# A nanobody against a Herbaspirillum antibiotic biosynthesis monooxygenase

Target, an antibiotic biosynthesis monooxygenase from unclassified Herbaspirillum: MQKILISYSTRPERADENADLIRDVFDELRKTAPEGLRYMALRAANGQFFHFLQAPEGVEPFAQSEAFASFQWDIRTRLLAPAQRLDVTVVGSYGMTDDDS

Starting nanobody, numbered sequentially along the chain: QVQLVESGGGLVQAGDSLRLACAASGITLSDAMAGWFRQAPGKEREYIARISKITGRTYYADSVKGRYTISRDNAKNTAYLQMNSLKPEDTANYYCAAMSKAYFDNIGNGNLYWGQGTQVTVSS

Backbone model:
């Protein structure tokens, strides 16, 4: 299992658009229900976004995702600076994601 | 060896229409998200339109919505941008782009192929 954390900040005027594109990704995921994928996206009040993904090693979970392609299409125009990627280890979790609306 | 070749740019008057074409080789546009960006002098490149690979649904930036129409001819492997009611602020270099796959670990960049661009100049 690979575990990846990605963070970035958007231009303030583009944050709602960014969030809407992310919601479309999750709407698609609920329909396709890909095996072994766990994924959470968060928006902070300061305009920072966080994406946490857990997936099998060597899997490209969004290669065929139209919603993710739409989100990624013009993301460079929404970002204030390049996104930061971290490989992470989960130190703990409890009761997460029942509230993803 | 993906190649995107734009054509149809030029000098026009405010209120005129233009149609841009993007002929693709090395990539099948029906299997890709395709679209257009533009870049005015001294400004950052901006998204203007895209067409989805699976549904063929079209999307537009607010600055061009209602004036521009994107389409795709799968038999010719060509995307088009119809630009109506052109304004001087539409003056820019227009780039065709395509994305065949999206990747999570390259989230901030996208994996787009780009054309060389075609200049559109709208005089008042």
């Amino acid at each position: 299992m690979q575990k990846i954390l990605i963070s970035y900040s958007t231009r303030p005027e583009r944050a709602d658009e960014n969030a809407d594109l992310i919601r479309d990704v999750f709407d698609e995921l609920r329909k396709t229900a890909p095996e072994g994928l766990r994924y959470m996206a968060l928006r902070a009040a300061n305009g920072q976004f966080f994406h946490f993904l857990q997936a099998p090693e060597g899997v490209e979970p969004f290669a065929q995702s139209e919603a993710f392609a739409s989100f990624q299409w013009d993301i460079r125009t929404r970002l204030l600076a390049p996104a930061q990627r971290l490989d992470v280890t989960v130190v703990g979790s409890y009761g997460m994601t029942d509230d993803d609306s | 060896q993906v190649q995107l070749v734009e054509s149809g740019g030029g000098l026009v008057q405010a209120g005129d229409s233009l149609r841009l074409a993007c002929a693709a080789s090395g990539i099948t546009l029906s299997d890709a998200m395709a679209g257009w960006f533009r870049q005015a002098p001294g400004k950052e490149r901006e998204y203007i339109a895209r067409i989805s690979k699976i549904t063929g649904r079209t999307y537009y930036a607010d600055s061009v919505k209602g004036r521009y129409t994107i389409s795709r001819d799968n038999a010719k492997n060509t995307a088009y941008l119809q630009m109506n009611s052109l304004k001087p602020e539409d003056t820019a270099n227009y780039y065709c782009a395509a994305m065949s796959k999206a990747y999570f670990d390259n989230i901030g960049n996208g994996n787009l192929y780009w054309g060389q661009g075609t200049q559109v100049t709208v005089s008042s």

All structures and outcomes below are computed predictions, and none has been measured.

## CDR3 and the neighbouring loops

What do N106I and N109R, in the binder's CDR3, do?

Predicted binding is essentially unchanged, so the starting design remains the baseline. Binder residues 106 and 107 lose their backbone hydrogen bonds to target Q72, while binder N111 gains a bond to it, perhaps compensating. The new arginine finds no stable partner.

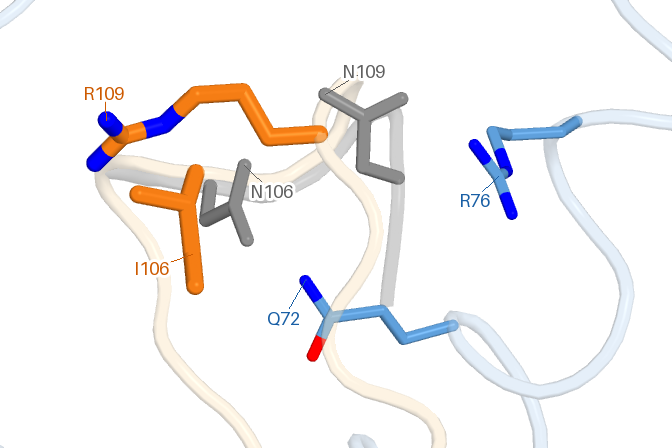
N106I and N109R near target Q72 and R76, with old side chains gray, new ones orange and target residues blue. These views use one predicted model apiece and draw its polar contacts as dashes; a bond that most other predictions lack is treated as absent in the text.

How does R50H in CDR2 fare with D105L and G108L in CDR3?

The variant is a poorer predicted binder. The histidine hydrogen-bonds to target S70 and both leucines add contacts, although binder I107 leaves target H51. These mostly favorable-looking changes do not explain the result.

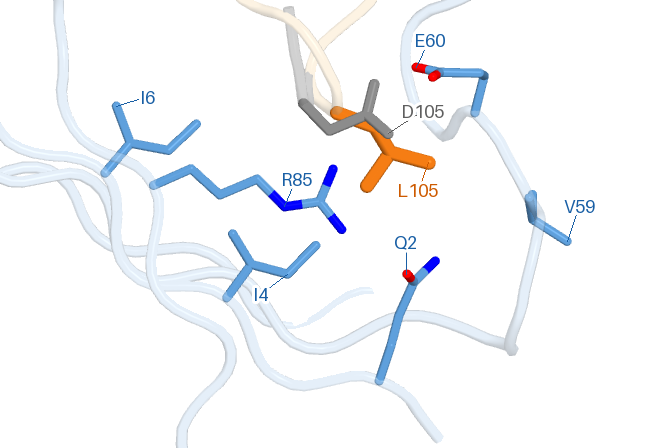
D105L beside target I4, E60 and R85.

What if the binder takes two aspartates, R50D and Y103D?

It is predicted to bind far worse, with no reliable placement on the target. The arginine lay against target S70 and W73, and the tyrosine against target E60. Lost packing and repulsion from E60 are plausible causes.

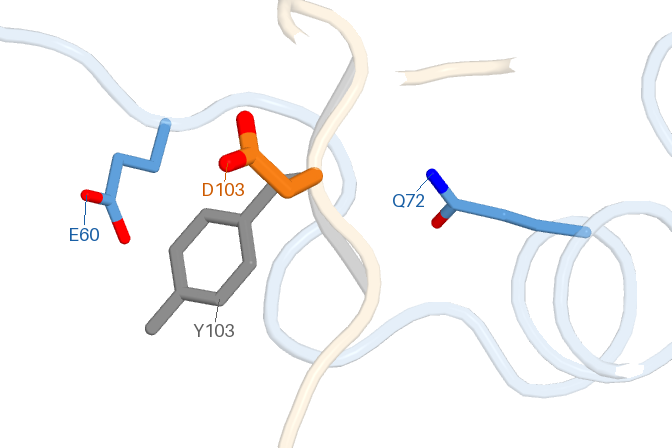
Y103D with target E60 and Q72.

What follows from K101Q, A102P and G108S in CDR3?

The design is predicted to bind better and becomes the baseline. Glutamine keeps the contact with target A63, proline adds target F62 and A63, and serine hydrogen-bonds to the backbone of target A83. Binder D105 also forms a salt bridge with target R85. Proline may steady the loop, but no single mutation can be credited.

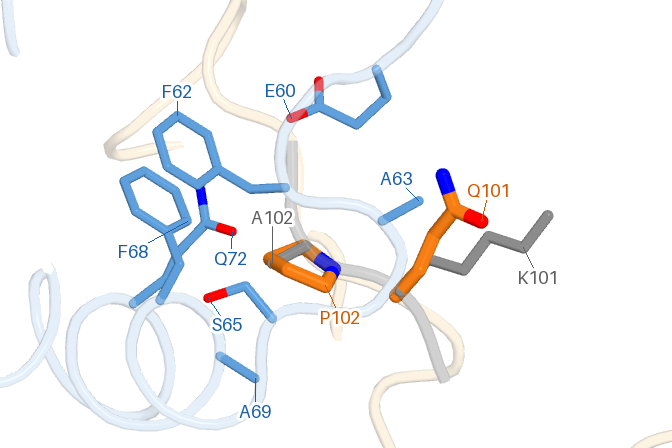
A102P and K101Q near target F62, A63, F68 and A69.

How do G35L in CDR1, P102N and S108R compare with that baseline?

They are expected to reduce affinity greatly, and no dependable complex emerges. They remove the proline that met target F62 and F68 and the serine that bonded to target A83. Leucine may also crowd target W73, which the glycine only grazed.

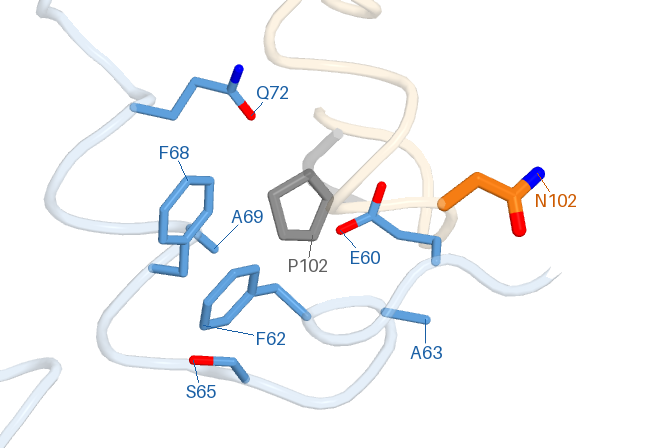
P102N, laid onto the earlier design's pose, near target F62, A63 and F68.

What is the effect of R50P with the CDR3 mutations A98Q and F104Q?

This is a much poorer predicted binder, with an uncertain position on the target. Binder F104 had occupied a largely hydrophobic pocket including target I6, Y39, L53, F62 and F68. Polar glutamine probably suits it badly, though the other mutations may also contribute.

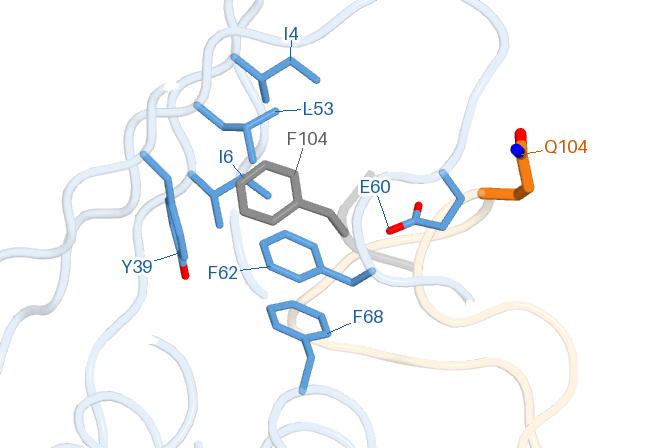
F104Q, laid onto the earlier design's pose, among target I6, Y39, L53 and F68.

Where do A97Q, S108W and L112I, all in CDR3, leave the design?

It is far inferior by the score and cannot be placed reliably. Binder A97 and L112 had flanked target W73, while binder S108 sat against target P82 and A83. Either site may lack room for a larger residue.

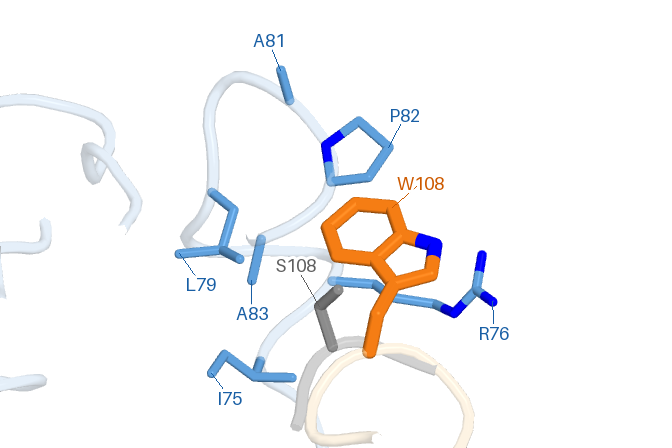
S108W near target L79, P82 and A83.

## The hydrophobic pocket and its rim

What happens with A98R and I107W in CDR3?

Predicted binding is much worse. Tryptophan retains isoleucine's packing partners and reaches target L53, but the backbone hydrogen bond to target Q72 disappears. Binder F104 loses target I6 and Y39, suggesting that the bulky ring displaces it within their shared pocket.

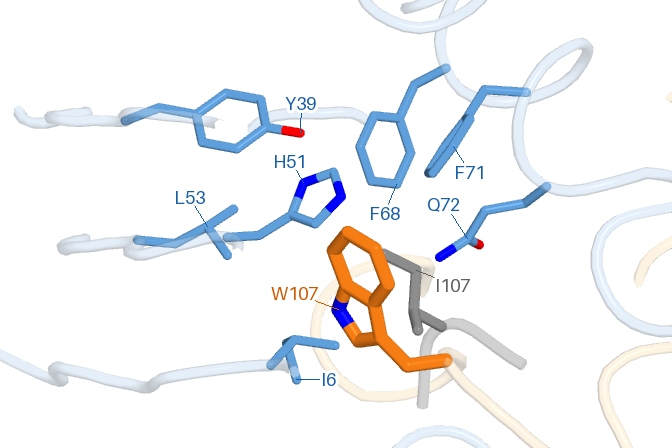
I107W among target I6, H51, L53, F68 and F71.

How does the loop respond to P102A and F104I?

The pair is expected to reduce affinity sharply. Alanine gives up target F62 and A63. Isoleucine loses target I4, Y39 and H51, plus a backbone bond to target E60, so hydrophobicity without the ring's reach may be insufficient.

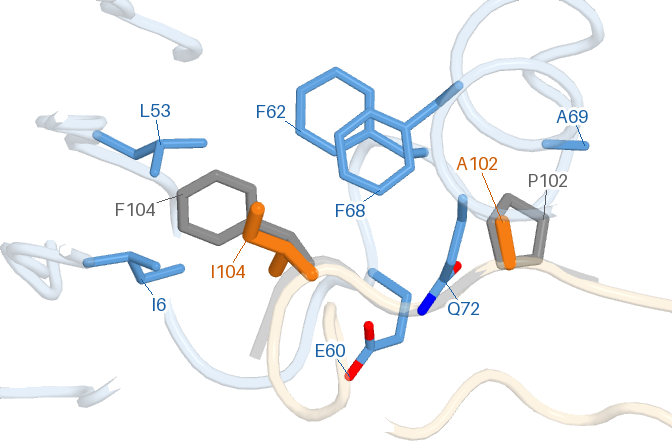
F104I and P102A with target I6, L53, F62 and F68.

What about A98V with I107P?

The variant is inferior by the score. Proline touches only target I6, whereas isoleucine also reached target H51, F68 and F71. Backbone bonds from binder 106 and 107 to target Q72 vanish, plausibly because proline lacks an amide hydrogen and reshapes the loop.

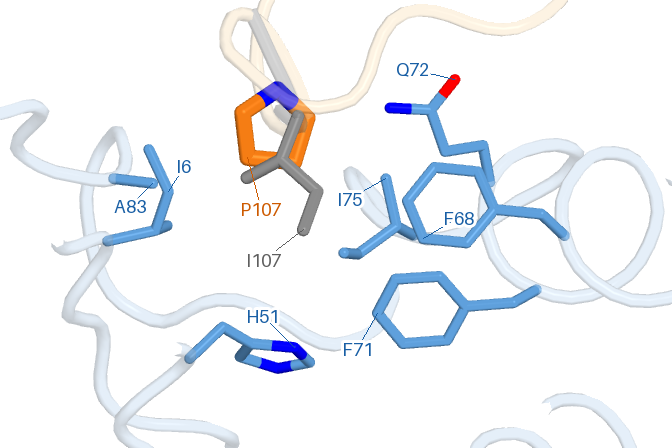
I107P near target I6, H51, F71 and Q72.

What comes of S52K in CDR2, together with A98I and D105E?

The result is a poorer predicted binder. Glutamate preserves the salt bridge to target R85, and isoleucine only brushes target W73. Binder residues 52 and 55 lose hydrogen bonds to target E66, which may outweigh the one gained by binder K53.

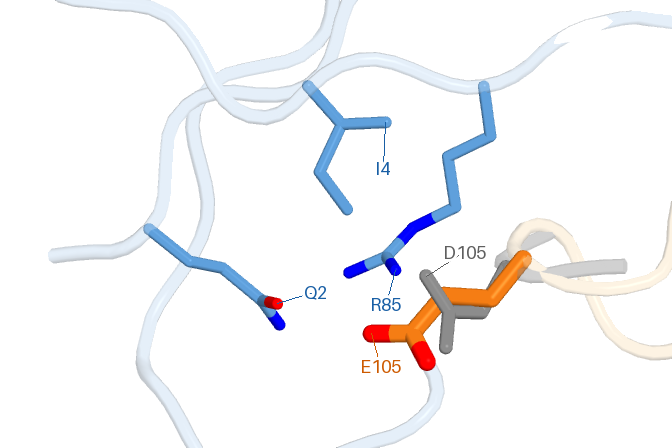
D105E beside target Q2, I4 and R85.

How do the CDR3 mutations Y103S and G110P fare?

They are expected to enhance affinity, and both join the baseline. Serine keeps the backbone bond to target Q72 without tyrosine's ring. Where glycine only skimmed target R76, proline rests against target Q72, I75 and R76, possibly adding rigidity as well as packing.

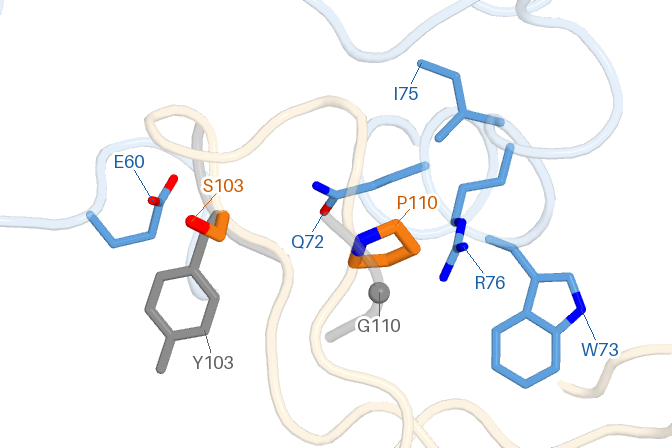
Y103S and G110P with target E60, Q72, I75 and R76.

What does D105L do when paired with I54R in CDR2?

This design is superior by the score and becomes the baseline. Arginine lies against target E66 and makes a backbone bond to it. Leucine trades the salt bridge with target R85 for a backbone bond and contacts target E60, which now hydrogen-bonds to binder S103.

Both charge changes may suit these acidic neighbours. D105L also appeared in the poorer second step, so its companions or background seem to matter.

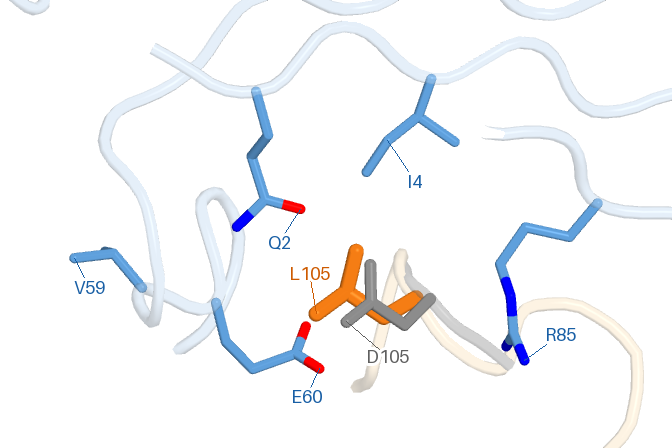
D105L near target V59, E60 and R85.

What happens when L105G is combined with S108D?

The design is predicted to bind worse. Aspartate keeps serine's contacts, but glycine scarcely reaches target E60 or R85, and binder S103 loses its bond to E60. A looser loop is one possible explanation.

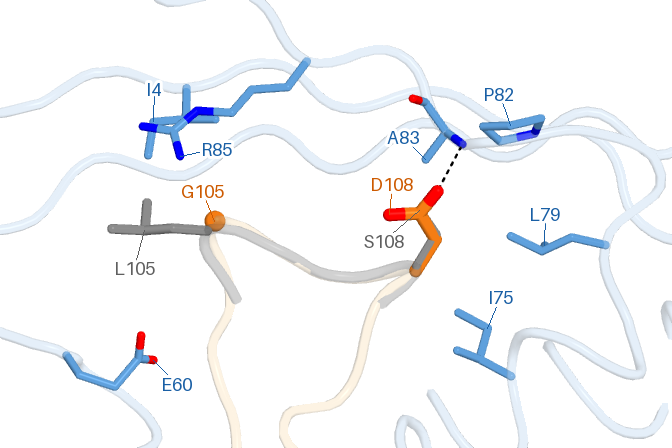
S108D and L105G with target E60, P82, A83 and R85.

## Target W73 and the CDR3 surface

How do R50A and L112F affect the design?

They make it a poorer predicted binder. Both positions still meet target W73, but alanine no longer reaches target S70. Binder K53 and R54 each lose an interaction with target E66, and new hydrogen bonds from binder T55 and Y59 apparently do not compensate.

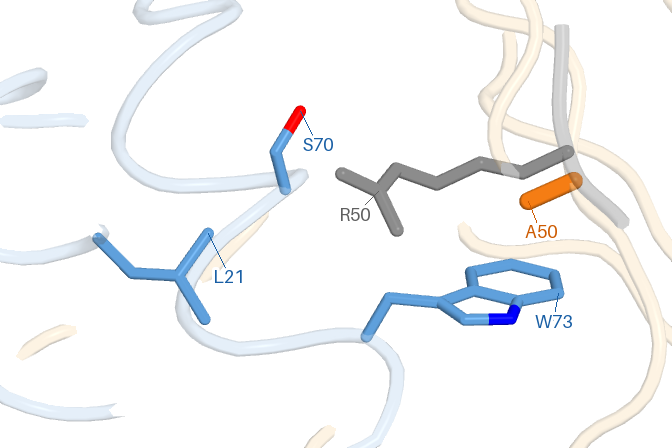
R50A near target L21, S70 and W73.

What results from A34V in CDR1 with L112P?

The variant is far inferior by the score. Valine, like alanine, hardly meets target W73, while proline loses leucine's contact with that ring. The salt bridge from binder E44 to target R11 also disappears. Proline may distort the base of CDR3.

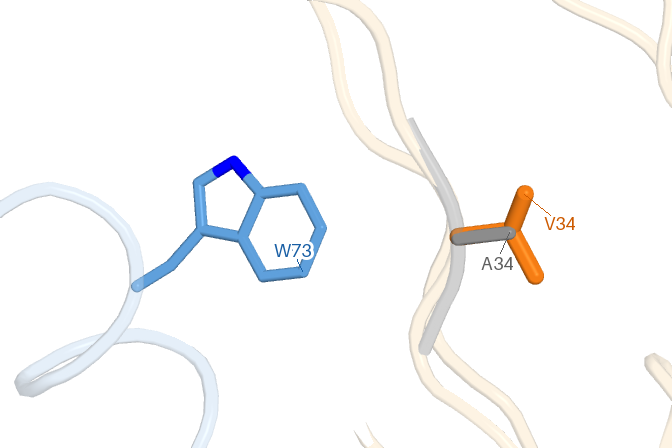
A34V beside target W73.

How does the binder fare with F104W and P110L?

It is predicted to bind much worse. Tryptophan gains target Q2, I4 and A55 but loses target I6, Y39, H51 and F68, suggesting that it cannot seat itself as phenylalanine does. Leucine keeps target Q72 but gives up I75 and R76.

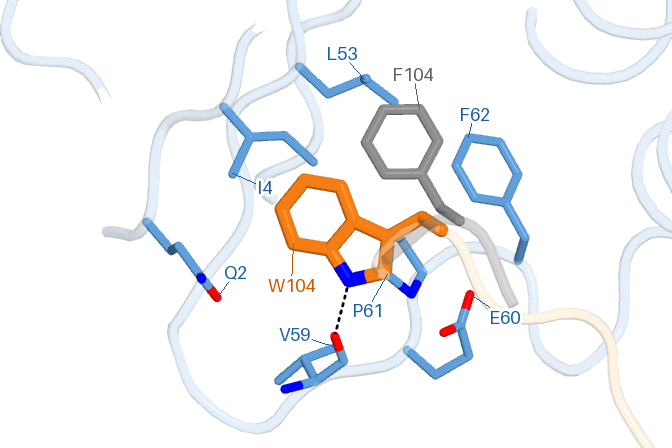
F104W near target Q2, I4, L53 and V59.

## The whole interface

The best design carries I54R, K101Q, A102P, Y103S, D105L, G108S and G110P, and is a far better predicted binder than the start.

Its sequence: QVQLVESGGGLVQAGDSLRLACAASGITLSDAMAGWFRQAPGKEREYIARISKRTGRTYYADSVKGRYTISRDNAKNTAYLQMNSLKPEDTANYYCAAMSQPSFLNISNPNLYWGQGTQVTVSS

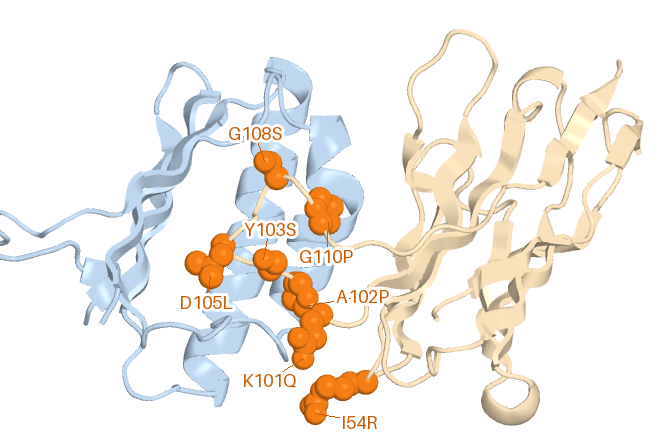
The final complex, with the target pale blue, the binder pale orange and side chains that differ from the start as orange spheres.

The predictions favor phenylalanine at binder 104 and isoleucine at 107, sharing the pocket around target I6, H51 and F68. They also favor keeping target W73 enclosed by binder M33, F37, Y47, R50, A97, M99 and L112.

Around these anchors, the favored binder has prolines at 102 and 110 and small polar serines at 103 and 108. Arginine at 54 and leucine at 105 face target E66 and E60, respectively, while backbone bonds from binder 103, 106 and 107 hold target Q72.

The predictions argue against resizing the pocket residues, replacing binder R50 or L112, putting bulky side chains at 108, or placing proline at 107. Because every step combines mutations, each preference for a single position remains an inference.